The binder covered a mostly helical face of the mRNA interferase RelE/StbE from Bacillota, reaching onto an adjoining strand. On this surface, aliphatic and aromatic side chains lay among charged ones. The binder was a nanobody of 112 residues. All structures and binding effects described here were computed rather than measured, and they may be mistaken.

Target sequence: MDKVYNVYWSQTALDELAGILAYPPEVKERIYLESFKRLSYTPTLTAKRIRFGKLEGYWARLGLYQVILVFEVDEDKSVIWIDGIKHKRENVYWKK

Starting nanobody sequence: EVQLVESGGGLVQAGGSLRLSCVASGINSSLKLMAWYRQPPGNERDWVATIFSGYIQYADSVKGRFTVSRDNAKNTLYLQMNSLEPEDTATYYCWDILRNIWGQGTLVTVSS

This is the structural model for those sequences.
Amino acid sequence: MDKVYNVYWSQTALDELAGILAYPPEVKERIYLESFKRLSYTPTLTAKRIRFGKLEGYWARLGLYQVILVFEVDEDKSVIWIDGIKHKRENVYWKK
Amino acid sequence: EVQLVESGGGLVQAGGSLRLSCVASGINSSLKLMAWYRQPPGNERDWVATIFSGYIQYADSVKGRFTVSRDNAKNTLYLQMNSLEPEDTATYYCWDILRNIWGQGTLVTVSS
Repeated sequence: MDKVYNVYWSQTALDELAGILAYPPEVKERIYLESFKRLSYTPTLTAKRIRFGKLEGYWARLGLYQVILVFEVDEDKSVIWIDGIKHKRENVYWKK
Repeated sequence: EVQLVESGGGLVQAGGSLRLSCVASGINSSLKLMAWYRQPPGNERDWVATIFSGYIQYADSVKGRFTVSRDNAKNTLYLQMNSLEPEDTATYYCWDILRNIWGQGTLVTVSS
């Protein structure tokens, strides 16, 4: 059986999701929901370990709508914390 | 415009219970992804619980004592608080995450 992880969003990540002014609530909802689907099973399979900078040691994985989910894994507790959400490219229309 | 109004706060003795309500109003009100946060006097806001549809996550400090529920017909989010402790004293806020709208808060004071 594949290991199942409990996924949580930190306050910082929730603030970042809430602050995406260019995305309507329905898009934000889909991003949130799909994060559970993507990270509950084999969370690092398509993810990259961040090897430099302030986020060194964290994982990054592509989510819906050009966002990247930045997260950490607690293998002992089978827990994922989403600590950030970044747009793959910064775009001025994002802020409409 | 969605507006959130919390109510149900008050003074209660340790060991007691309170039920908070968060009523959403406005043209496009929705309770799909909501959270409860609290701000103890002189401290930062602390996460209490998050609800998405039927899925609820609780902070460890309140797990087993607090229960979140939703009444979609009334556009109301509830926080049932049992076995209250003085450390639960705070202003409690509801947050509509998808719309980034906070209520004004309701004060809960738990006396020893």

Residues are numbered sequentially along each chain, not by an antibody scheme. In the starting model, the nanobody's CDR1 and CDR2 loops met the target helix bearing Glu29, Tyr32 and Leu33, while CDR3 stretched from the target's Leu14 and Asp15 across to Pro25 and Lys28. Gln57 of CDR2 hydrogen-bonded to the backbone of target Val7, and the framework's Tyr37 rested on target Gln11. Every mutation was made in the nanobody, and each candidate was built from and compared with the baseline, the best design up to that point.

The first candidate had glutamate in place of Leu98, a CDR3 residue that lay against the target's Pro25, Lys28 and Glu29. Predicted affinity decreased. The glutamate still touched Pro25 and Glu29 and made a backbone hydrogen bond with Lys28, and the nanobody's Gln57 reached target Phe36. However, the new carboxylate sat close to that of Glu29. Repulsion between them, together with the loss of a hydrophobic side chain, probably outweighed the gains.

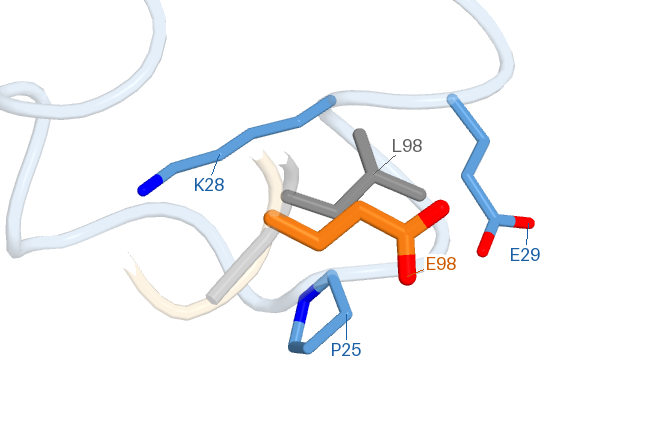
Glutamate (orange) in place of the nanobody's Leu98 (gray), with the target's Pro25, Lys28 and Glu29 (blue). Only one of the repeated predictions is pictured each time, with dashes for its possible hydrogen bonds; the text follows the consensus of the predictions, so the two can differ.

The next candidate combined glycine in place of Leu33, glutamate in place of Leu98 and serine in place of Asn100. Leu33 of CDR1 had touched target Tyr32, Leu98 the patch around Pro25, and Asn100 of CDR3 target Ala18. The calculation strongly disfavored the combination and gave no reliable binding geometry. Glutamate had already been unfavorable alone, but any further cost could not be divided between the glycine and the serine.

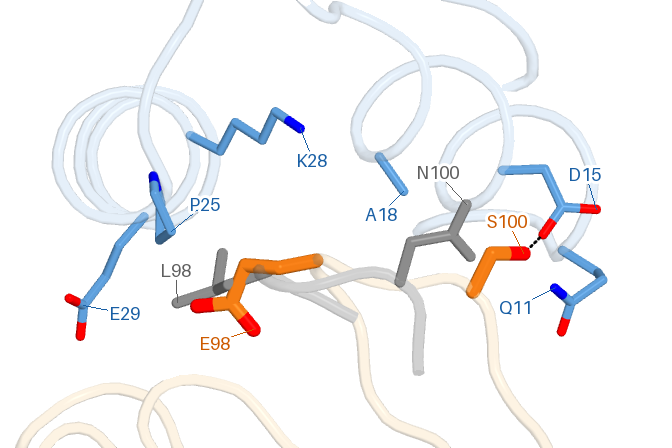
Glutamate in place of Leu98 and serine in place of Asn100, with target residues including Asp15, Ala18, Lys28 and Glu29.

Phenylalanine in place of the nanobody's Leu33 put an aromatic ring where the leucine had met target Tyr32. This was expected to hurt binding severely. The nanobody could not be placed with confidence, so no new contacts could be read. Both side chains are hydrophobic, and the larger, rigid ring may simply have lacked room.

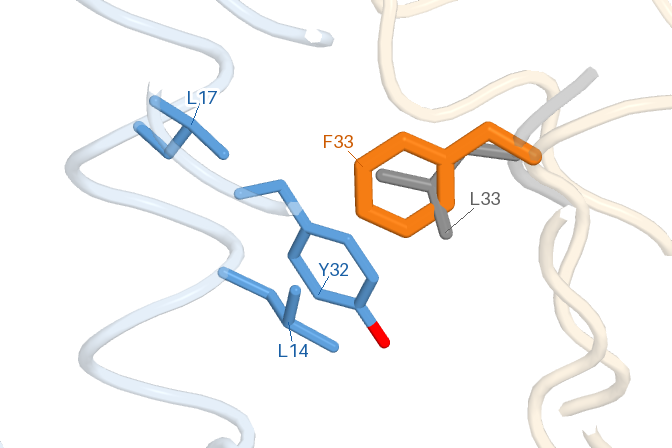
Phenylalanine in place of the nanobody's Leu33, near the target's Leu14, Leu17 and Tyr32.

Next door in CDR1, tyrosine was tried in place of Lys32, which had lain against target Glu29 and formed a salt bridge with it. The modelled interface deteriorated sharply, and the arrangement of the complex became uncertain. Tyrosine lacks both the charge and the flexibility of lysine, and this candidate could not distinguish a missing salt bridge from a poorly accommodated ring.

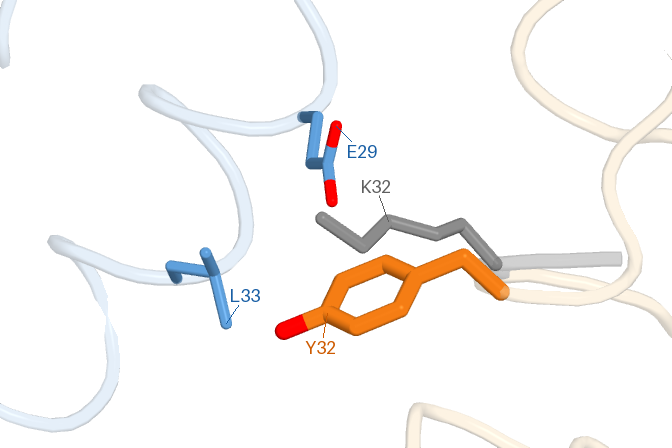
Tyrosine in place of the nanobody's Lys32, near the target's Glu29 and Leu33.

Another candidate carried glycine in place of Asn28, glycine in place of Phe52 and valine in place of Ile97. Asn28 of CDR1 had no consistent contact with the target, Phe52 of CDR2 covered target Glu29, Tyr32 and Leu33, and Ile97 of CDR3 touched target Leu14. Predicted affinity fell, and no dependable model of the complex emerged. The glycines may have loosened the loops or left the helix uncovered, but no single mutation could be blamed.

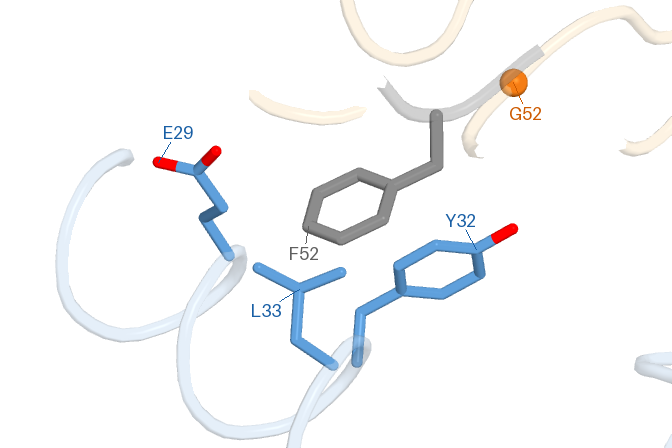
Glycine in place of the nanobody's Phe52, opposite the target's Glu29, Tyr32 and Leu33.

Valine in place of the nanobody's Leu33 shortened the side chain facing target Tyr32. It was heavily disfavored by the calculation, which left the binding mode unresolved. Valine is smaller than leucine and branches closer to the backbone. Since phenylalanine had also fared badly, the position seemed to need a particular shape as well as hydrophobicity.

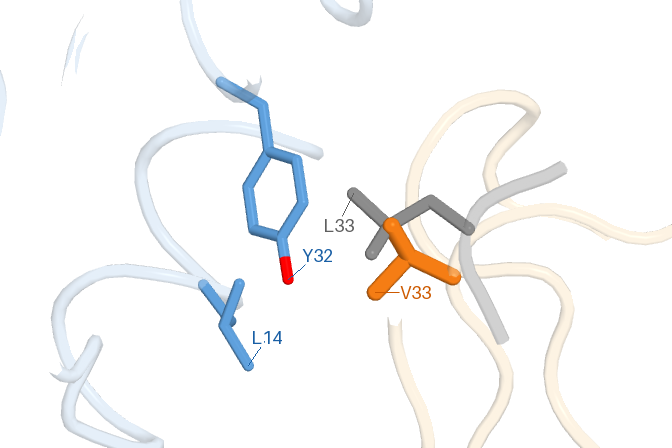
Valine in place of the nanobody's Leu33, with the target's Leu14 and Tyr32.

In CDR3, tyrosine in place of Trp95 changed the ring that lay over the target's Leu14 and Asp15. Predicted affinity dropped steeply, with no trustworthy placement of the nanobody. Tyrosine's single ring offers less surface than the fused rings of tryptophan, and it plausibly covered this part of the helix less well.

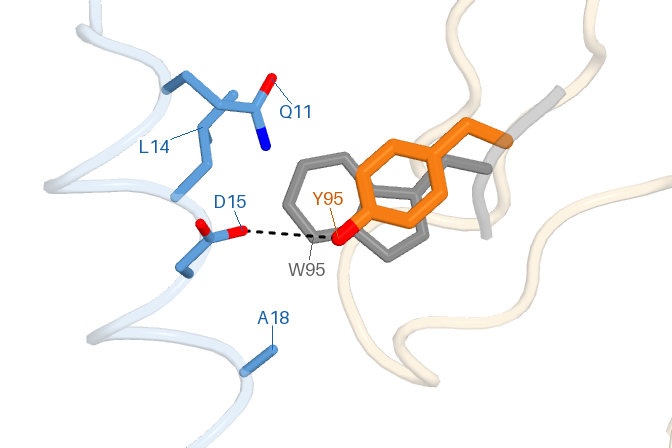
Tyrosine in place of the nanobody's Trp95, near the target's Gln11, Leu14, Asp15 and Ala18.

Isoleucine in place of the nanobody's Leu33 kept the same atoms beside target Tyr32 but moved the branch point. The mutation was expected to hurt binding greatly, and the modelled complex was again unreliable. Because the two residues are isomers, size was an unlikely explanation. Leucine's branching farther from the backbone probably suited either the contact or the conformation of CDR1.

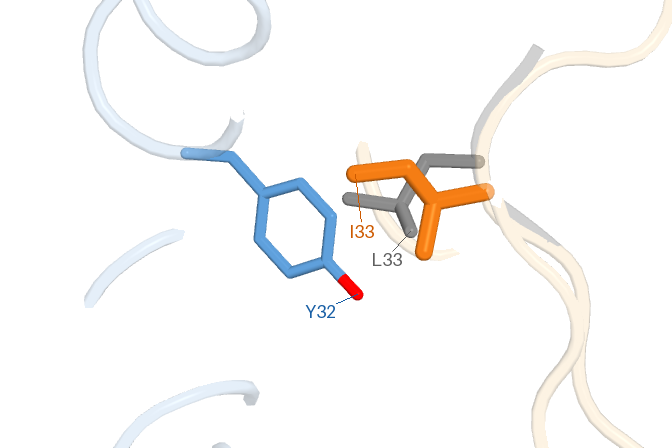
Isoleucine in place of the nanobody's Leu33, beside the target's Tyr32.

Lysine in place of Phe52 brought a positive charge to the CDR2 position that covered target Glu29, Tyr32 and Leu33. The calculation disfavored it by a wide margin and settled on no convincing geometry. Although Glu29 offered a possible partner, its neighbors were largely nonpolar, and shielding a charge from water among them may have been too costly.

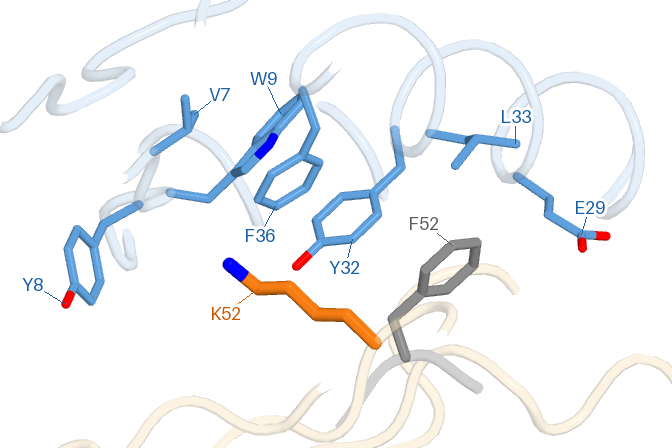
Lysine in place of Phe52, laid onto the baseline's pose, with target residues including Glu29, Tyr32, Leu33 and Phe36.

Leucine in place of Ile97 exchanged isomers at the CDR3 contact with target Leu14. The modelled interface deteriorated badly, to the point that its contacts could not be trusted. One possible reason was that a branch next to the backbone, which isoleucine has and leucine lacks, helped to hold this part of the loop in shape.

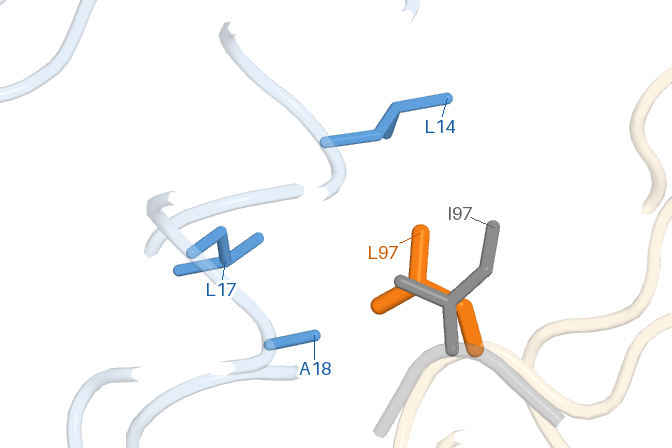
Leucine in place of the nanobody's Ile97, near the target's Leu14, Leu17 and Ala18.

A further candidate had tyrosine in place of Leu33, tryptophan in place of Phe52 and isoleucine in place of Leu98. The original residues had together covered the target helix from Pro25 to Leu33, with the first two both touching Tyr32. A large decrease in affinity was predicted, and the nanobody's position was left in doubt. Two enlarged side chains may have crowded the same spot, although the effects were not separated. The starting design remained the baseline.

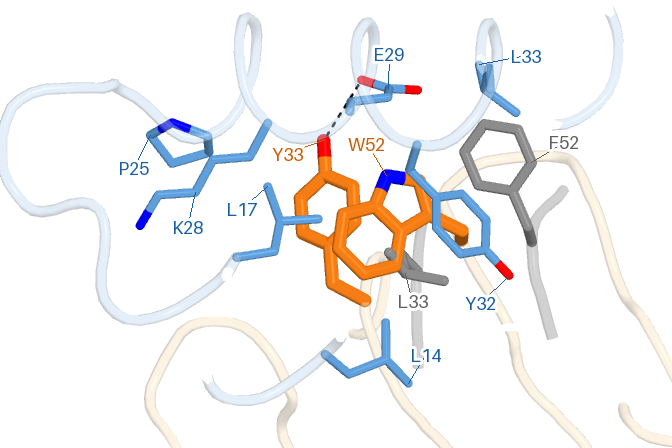
Tryptophan in place of Phe52 and tyrosine in place of the nanobody's Leu33, with target residues including Glu29, Tyr32 and Leu33.

Arginine in place of Asn100 lengthened and charged the CDR3 side chain that touched target Ala18. Predicted affinity increased greatly, and this candidate became the baseline. The arginine kept the Ala18 contact and formed a salt bridge with target Asp15, so its reach and charge probably accounted for much of the gain. Elsewhere, the nanobody's Tyr55 met target Leu33, its Gln57 met Phe36 and its Trp95 met Gln11. Its Lys32 lost contact with Glu29, suggesting that the original salt bridge was dispensable in this design.

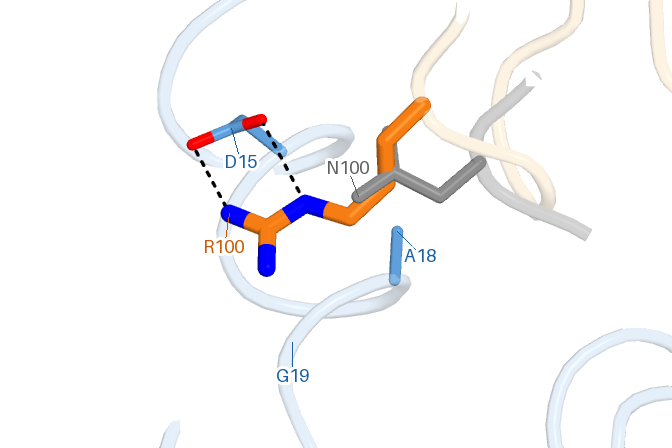
Arginine in place of the nanobody's Asn100, with the target's Asp15, Ala18 and Gly19.

With Arg100 retained, leucine was put in place of Phe52, the ring over target Glu29, Tyr32 and Leu33. The modelled interface improved, and the mutation was carried into the baseline. Leucine touched the same target residues, while Arg100 traded its salt bridge for a hydrogen bond to the backbone of Asp15. These contacts did not clearly explain the gain, though a smaller side chain may have fitted the helix more comfortably.

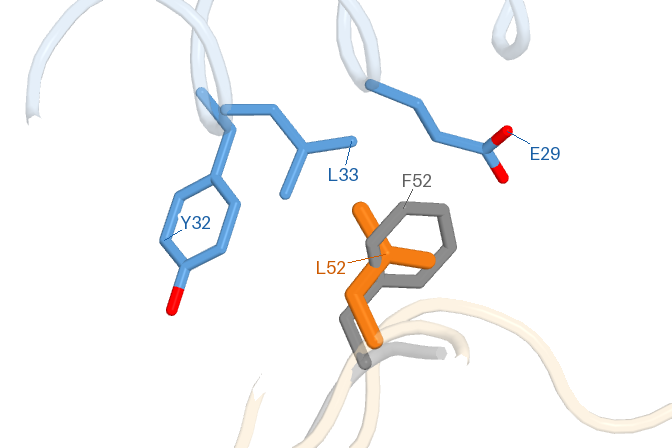
Leucine in place of the nanobody's Phe52, against the target's Glu29, Tyr32 and Leu33.

The following candidate added leucine in place of Tyr55, valine in place of Ile97 and tryptophan in place of Leu98. In the baseline, Tyr55 of CDR2 touched target Leu33, Ile97 touched Leu14, and Leu98 by now lay against Leu17, Ala18, Pro25 and Lys28. The calculation favored the set, and all three mutations entered the baseline. Leu55 met target Phe36 instead, Val97 stayed on Leu14, and Trp98 kept the leucine's partners while extending to Glu29. Arg100 returned from the backbone hydrogen bond to its salt bridge with Asp15. Fuller hydrophobic packing was a plausible cause, but the credit belonged to the group.

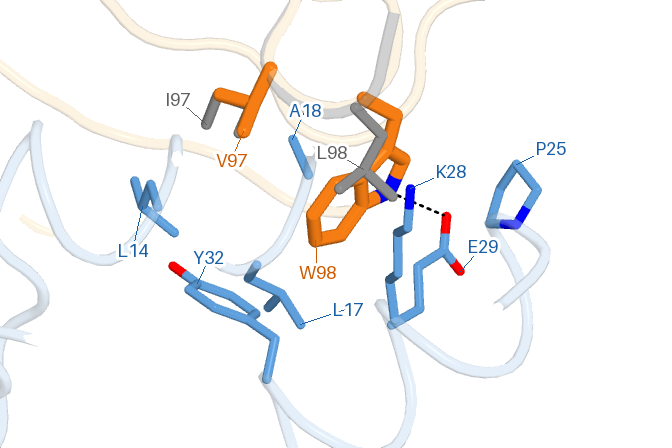
Tryptophan in place of Leu98 and valine in place of Ile97, with target residues including Leu14, Leu17, Ala18, Pro25 and Lys28.

Threonine in place of Leu52 put a small polar side chain at the contact with target Glu29, Tyr32 and Leu33. Predicted affinity was essentially unchanged, and the baseline kept leucine. Threonine gave up the packing but hydrogen-bonded to Glu29, and the nanobody's Leu33 gained a backbone hydrogen bond with that same target residue. The polar contacts apparently made up for the lost hydrophobic ones.

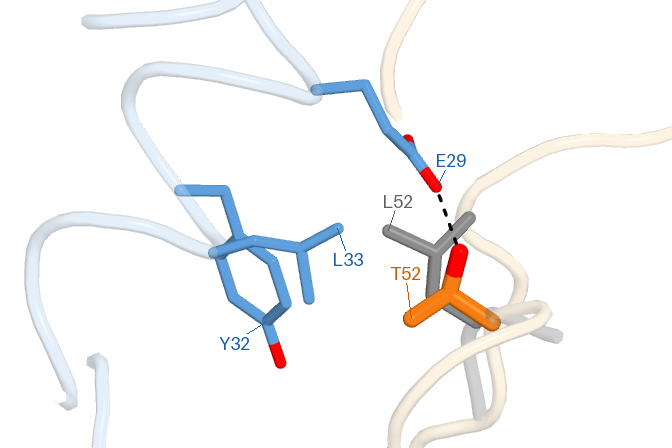
Threonine in place of the nanobody's Leu52, with the target's Glu29, Tyr32 and Leu33.

Phenylalanine in place of Trp98 reduced the ring system lying on target Leu17, Ala18, Pro25, Lys28 and Glu29. The modelled interface neither improved nor deteriorated appreciably, so tryptophan stayed. Phenylalanine reached all the same residues, which suggested that a single ring was enough to cover this patch.

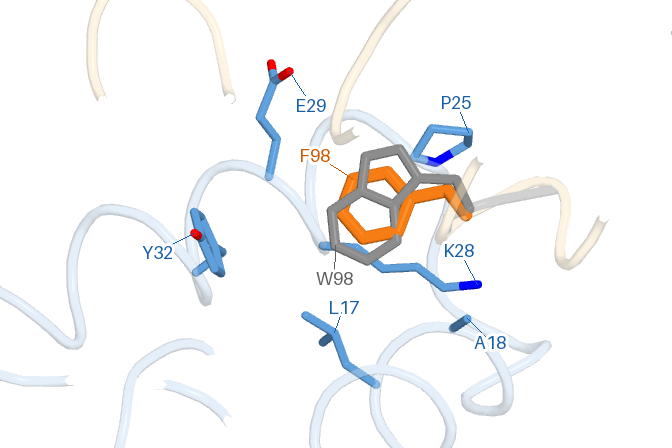
Phenylalanine in place of the nanobody's Trp98, with target residues including Leu17, Ala18, Pro25, Lys28 and Glu29.

The best design overall thus differed from the start by Leu52, Leu55, Val97, Trp98 and Arg100. The calculation favored it strongly over the starting nanobody and modelled its interface with confidence. The framework also took part, with Trp47 against target Tyr8 and Trp81, and Tyr37 and Trp102 against target Gln11.

Final nanobody sequence: EVQLVESGGGLVQAGGSLRLSCVASGINSSLKLMAWYRQPPGNERDWVATILSGLIQYADSVKGRFTVSRDNAKNTLYLQMNSLEPEDTATYYCWDVWRRIWGQGTLVTVSS

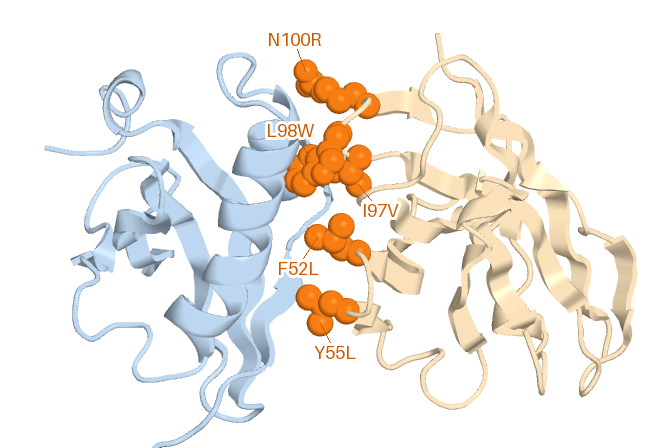
The whole final complex, with the target in pale blue, the nanobody in pale orange and the side chains that differ from the start as orange spheres.

For this target, the predictions favored a mainly hydrophobic binding surface with a well-placed positive charge. The clearest single gain came from arginine at nanobody position 100, within reach of target Asp15. The modelled interface also rested on Trp95 over target Leu14 and Asp15, leucine at position 33 against target Tyr32, and either tryptophan or phenylalanine at 98 on the patch from target Leu17 to Glu29. Position 52 did best with a modest, uncharged side chain, whether leucine for packing or threonine for hydrogen bonding. Position 97 appeared to suit isoleucine or valine against target Leu14, although Val97, like Leu55 against target Phe36, was favored only as part of a group. The predictions argued against a negative charge at 98 near target Glu29, lysine at 52, tyrosine at 32 or 95, leucine at 97, and every replacement tried for the nanobody's Leu33, even its isomer.